# Designing a minibinder for a ribonuclease P protein

How does a small helical protein cover a hydrophobic patch bordered by positive charges? It has to shield nonpolar side chains from water while leaving the nearby lysines and arginines solvated or paired. That is the problem posed by this site on the target, the ribonuclease P protein component from Chlorobiaceae. Every structure and binding outcome described here is computed rather than measured.

Target sequence: MSGRNDMPCGAHVHSLKKYEILRGRKAISRLFSSGDSLGSAVIRLLYMTLPAENGCRRSLPKVLFVVGKKKRPRAVDRNRIKRLMKEAYRYEKQLAMQCAKRHASEEDALLCMALVYTGKKLEIPSAGRFRKEVRFLLEGLLKAPSQG

Starting binder: DEEEIVKYIKKLRKKGKLSKKEMKKLKKLVKKEGKKFGYKLSDEQAEDAIDFMLDFIDLGVFSPNTFPVIFQLVQ

The target's nonpolar patch joins I28 and F32, on a helix, to the strand residues L46, V66 and V116. Around it lie R25, R44 and the loop lysines K69, K70, K71 and K120. The starting binder meets this surface with helices 3 and 4 and the loop between them. Each candidate makes one substitution in the template, meaning the best design so far.

## 1. T66N

The binder carrying T66N is predicted to roughly match the template in binding the target. In helix 4, the binder's T66 rests against target F32, whereas the more polar asparagine only grazes F32 and its neighbour S33. The threonine's packing therefore seems to contribute little, and the starting design remains the template.

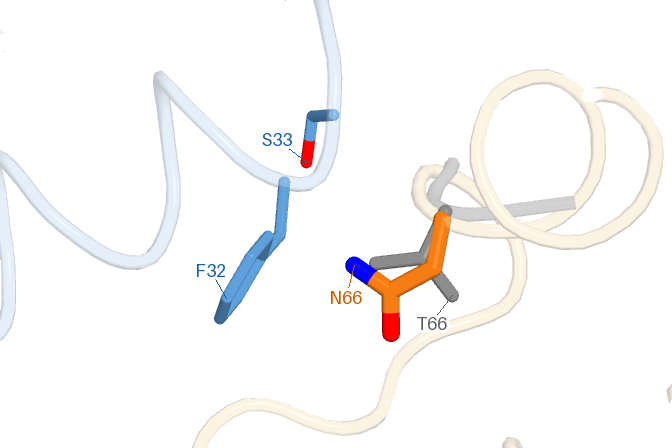
T66N beside target F32 and S33, with the old side chain in gray, the new one in orange and target residues in blue. Each close-up shows one of several predicted models, with close polar atoms joined by dashes; the description keeps to bonds found in a majority of the models.

## 2. L59M

Swapping in L59M is predicted to make a stronger binder. The binder's L59, in helix 3, scarcely reaches target V66, but methionine packs against both V66 and F32. Binder D55 also gains a hydrogen bond to the backbone of target K70. Methionine is longer than leucine and unbranched, which probably lets it extend across the nonpolar patch. L59M joins the template.

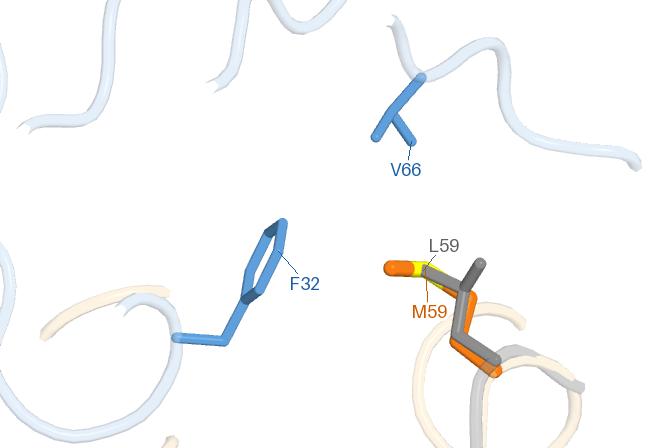
L59M with target F32 and V66.

## 3. V69T

If the binder takes on V69T, its predicted engagement with the target is about the same. The binder's V69, in helix 4, lies against target F32, S33 and L46. Threonine has nearly the same shape, keeps the F32 and L46 contacts, and hydrogen-bonds to the F32 backbone, which may offset the cost of burying a hydroxyl. Contacts elsewhere are both gained and lost, and the template keeps valine.

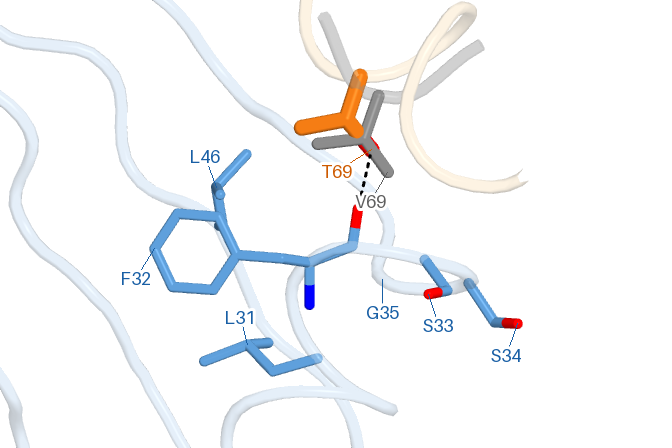
V69T among target residues including F32, S33 and L46.

## 4. T66N with M59 present

The binder with T66N is expected to bind about as avidly as the template, which now carries M59. In this background, binder T66 only brushes target F32 and S33. Asparagine forms a hydrogen bond to S33, while binder D55 loses its bond to the backbone of target K70. A new hydrogen bond need not be a net gain, since both partners give up water to make it. T66 stays.

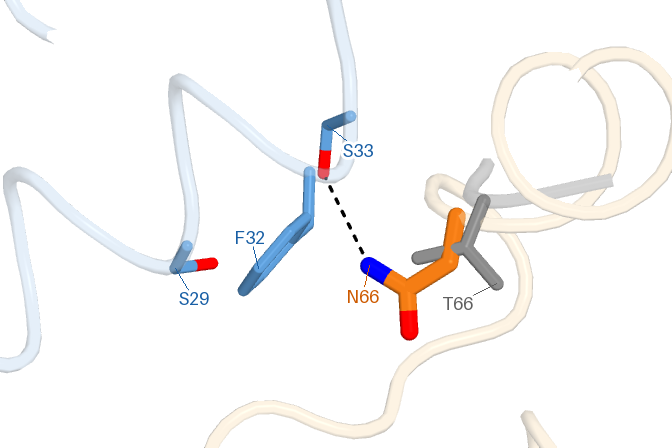
T66N with target S29, F32 and S33.

## 5. E44K

With E44K, the binder's predicted affinity falls. Binder E44, in helix 3, packs against target K120 and forms a salt bridge with it. Lysine gives up both interactions and puts a positive charge near target K71. Either the lost pairing or the new repulsion could be responsible, and a charge reversal alone cannot separate them. The template retains E44.

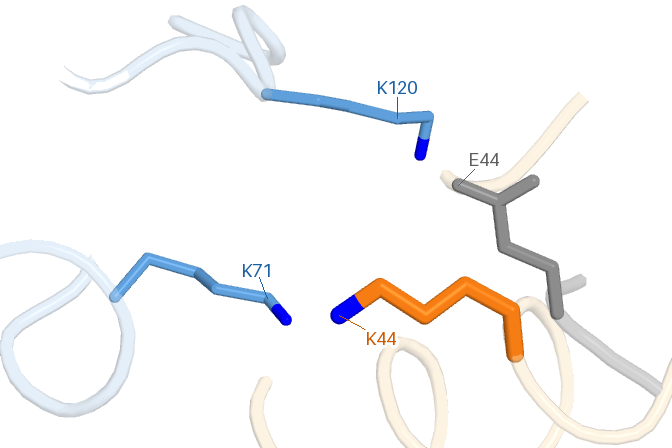
E44K with target K71 and K120.

## 6. F52W

The candidate carrying F52W far outperforms the template in predicted binding. In helix 3, binder F52 sits against target V116, and tryptophan keeps that contact while extending to target G68. Glycine has no side chain, so it plausibly leaves room for the broad indole ring to lie close to the backbone.

The surrounding interface adjusts too. Binder D55 now packs against target K70, and binder T66 against target F32 and S33. The gain comes despite some losses, including the salt bridge from binder E44 to target K120. F52W is carried forward alongside L59M.

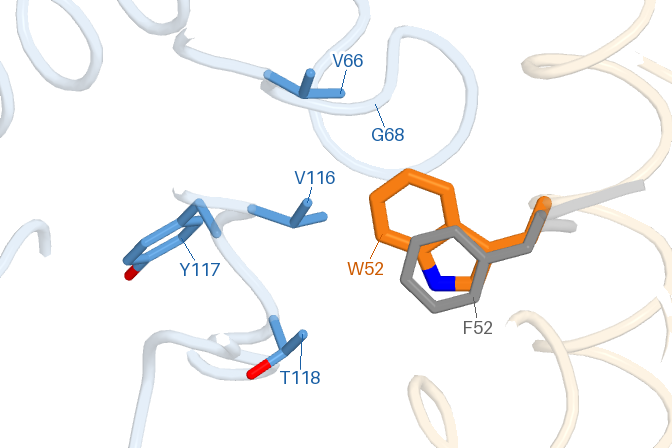
F52W with target V66, G68, V116, Y117 and T118.

## 7. L12Y

Swapping in L12Y leaves an about equally good binder in the predictions. The binder's L12 lies in helix 1 and has no consistent contact with the target. Even the longer tyrosine only skims target K70, so this position appears too remote to offer much. The substitution is not kept.

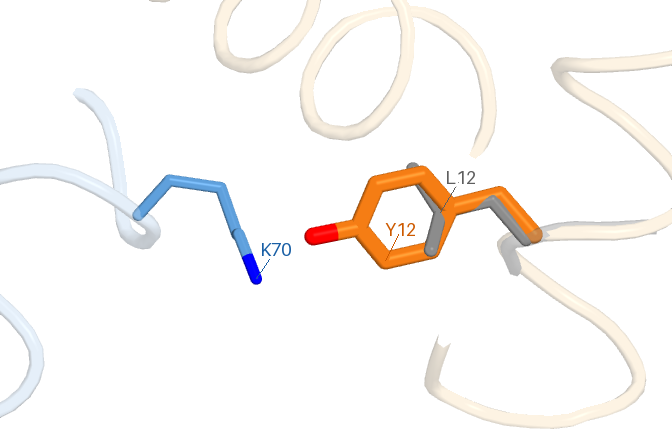
L12Y with target K70.

## 8. L73Q

If the binder takes on L73Q, its modelled engagement with the target is severely impaired. Binder L73, in helix 4, nestles against target R44 and V116. Glutamine still touches R44 but trades V116 for target T118. The likely cost is the loss of hydrophobic contact with V116, together with placing a polar amide where it finds no hydrogen-bond partner on the target. The template keeps leucine.

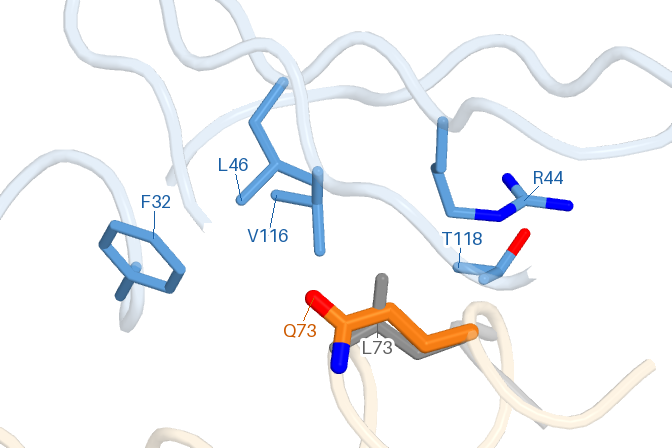
L73Q among target residues including R44, V116 and T118.

## 9. N65L

The binder with N65L is expected to bind about as avidly as the template. At this helix 4 position, asparagine and leucine alike make only glancing contact with target S33. Added hydrophobicity generally pays when it buries surface, and leucine seems to find little to cover here. N65 remains.

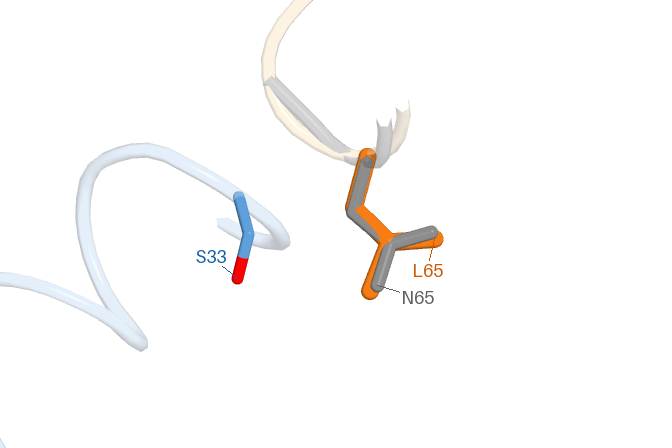
N65L with target S33.

## 10. G60Q

With G60Q, the binder's computed affinity holds roughly steady. Binder G60, in the loop between helices 3 and 4, hardly meets target R25, while glutamine packs against that arginine and hydrogen-bonds to it. These new contacts bring no clear benefit, perhaps because ordering two flexible side chains costs about as much as it returns. The template keeps glycine.

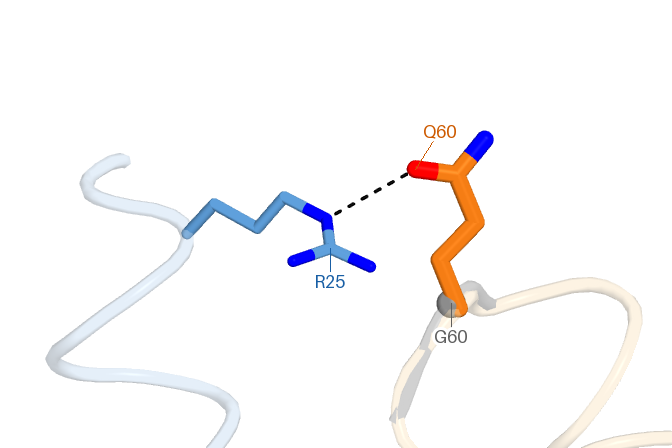
G60Q with target R25.

## 11. Q72D

The candidate carrying Q72D about matches the template in predicted binding. In helix 4, binder Q72 hydrogen-bonds to target S37, lies against target R44 and bonds to that arginine through its own backbone. Aspartate preserves all of this. Its negative charge might look attractive beside an arginine, but no salt bridge appears in the model. Q72 stays.

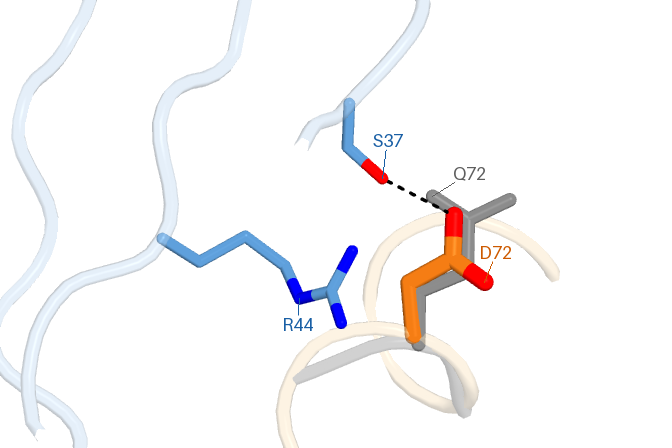
Q72D with target S37 and R44.

## 12. V69E

Swapping in V69E is predicted to leave a much weaker binder. Binder V69 packs against target F32 and L46 in the current template. Glutamate keeps L46 and forms a salt bridge with target R44, but loses F32, and the backbone of binder Q72 no longer bonds to R44.

Threonine is tolerated here in the earlier template, so some polarity is acceptable. The problem is more likely a longer, charged side chain in a compact nonpolar space, at a cost the salt bridge cannot repay. Valine is retained.

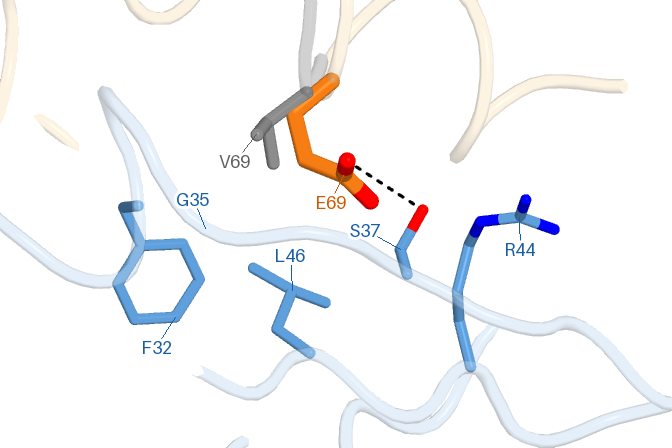
V69E among target residues including F32, R44 and L46.

## 13. D51Y

If the binder takes on D51Y, its predicted engagement is essentially preserved. Binder D51, in helix 3, leans on target K70 and forms a salt bridge with target K71. Tyrosine keeps only the K70 packing. Among other shifts, binder D48 moves a salt bridge from K71 to K70, and binder W52 gains contact with target V66. Such rearrangements may compensate for the missing charge. The template keeps D51.

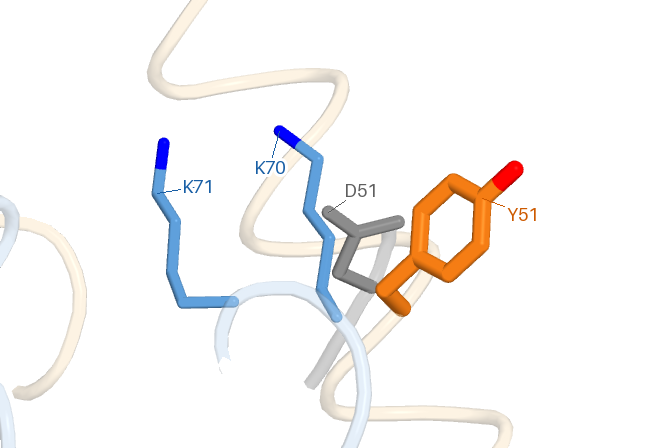
D51Y with target K70 and K71.

## 14. L54W

The binder with L54W is expected to bind less avidly than the template. Both leucine and tryptophan at this helix 3 position pack against target K70, so the direct contact does not explain the result. Elsewhere, binder M59 loses target V66, and binder R13 comes near the like charge of K70. The bulky ring may be nudging the binder into a poorer fit. L54 stays.

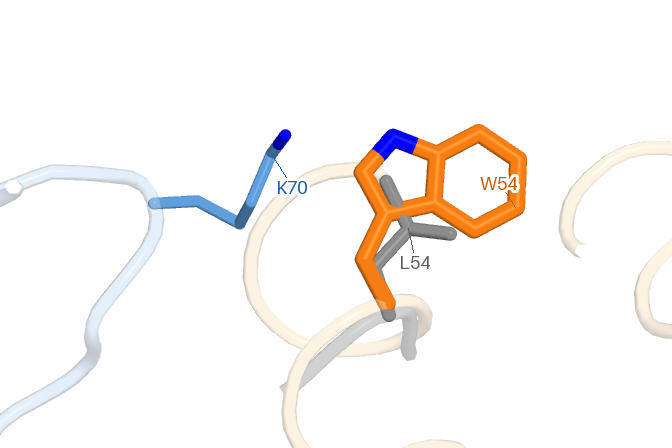
L54W with target K70.

## 15. E44Q

With E44Q, the binder's predicted affinity changes little. In this template, binder E44 is only in marginal contact with target K120, and glutamine merely grazes target K71. Neutralizing the charge thus removes no salt bridge. Beside E44K, this suggests that a positive charge is more harmful than no charge, although the two candidates come from different templates. E44 is retained.

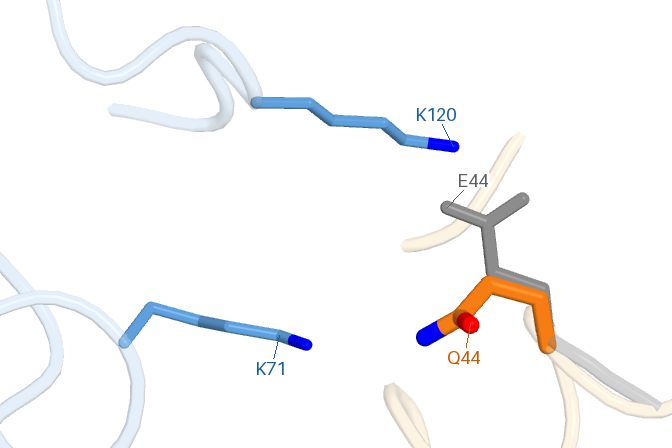
E44Q with target K71 and K120.

## 16. F56L

The candidate carrying F56L is predicted to bind about as well as the template. Binder F56, in helix 3, packs against target F32, and so does leucine. Meanwhile, binder V61 loses contact with F32, and binder W52 gains contact with target V66. Position 56 evidently tolerates a smaller nonpolar group in place of the ring. The template keeps F56.

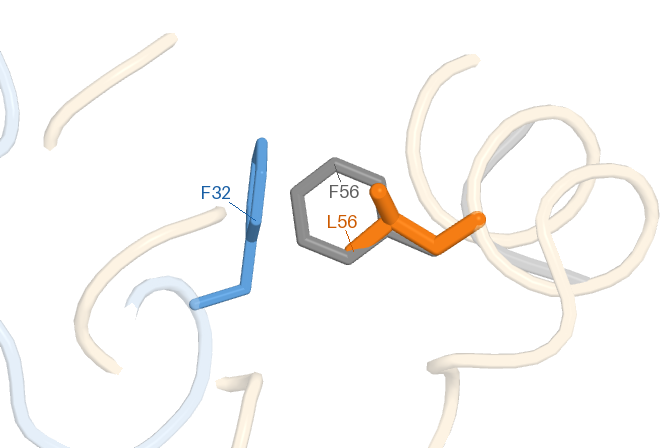
F56L with target F32.

## The final design

The best design carries L59M and F52W. Its modelled interface is confident, and it is predicted to bind far better than the starting binder.

Final sequence: DEEEIVKYIKKLRKKGKLSKKEMKKLKKLVKKEGKKFGYKLSDEQAEDAIDWMLDFIDMGVFSPNTFPVIFQLVQ

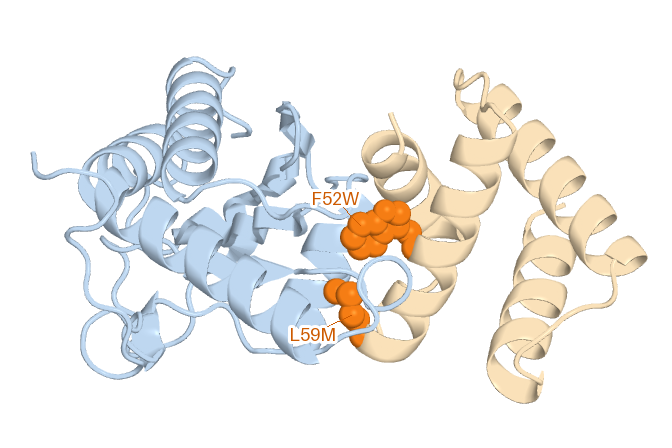
The final complex, with the target in pale blue, the binder in pale orange and the side chains introduced by L59M and F52W as orange spheres.

## What this target wants from a binder

The predictions favor nonpolar side chains that reach well across the target's hydrophobic patch. On binder helix 3, that means tryptophan at 52 against target G68 and V116, methionine at 59 against target F32 and V66, and phenylalanine or leucine at 56. On helix 4, they favor a compact valine or threonine at 69 over target F32 and L46, and leucine at 73 against target R44 and V116. Binder V61 covers target I28, S29 and F32, though no candidate tests it.

Around this core, binder D48 and D51 pair with target lysines, binder D55 bonds to the backbone of target K69 and K70, and glutamine or aspartate at binder position 72 bonds to target S37. D51 can give way to tyrosine, while D48 and D55 are untested. Extra hydrogen bonds from binder positions 60 and 66 bring no clear predicted gain.

Above all, the predictions argue against putting glutamate at binder position 69 or glutamine at 73. They also disfavor a positive charge at 44, near the target's lysines, and the bulk of tryptophan at 54.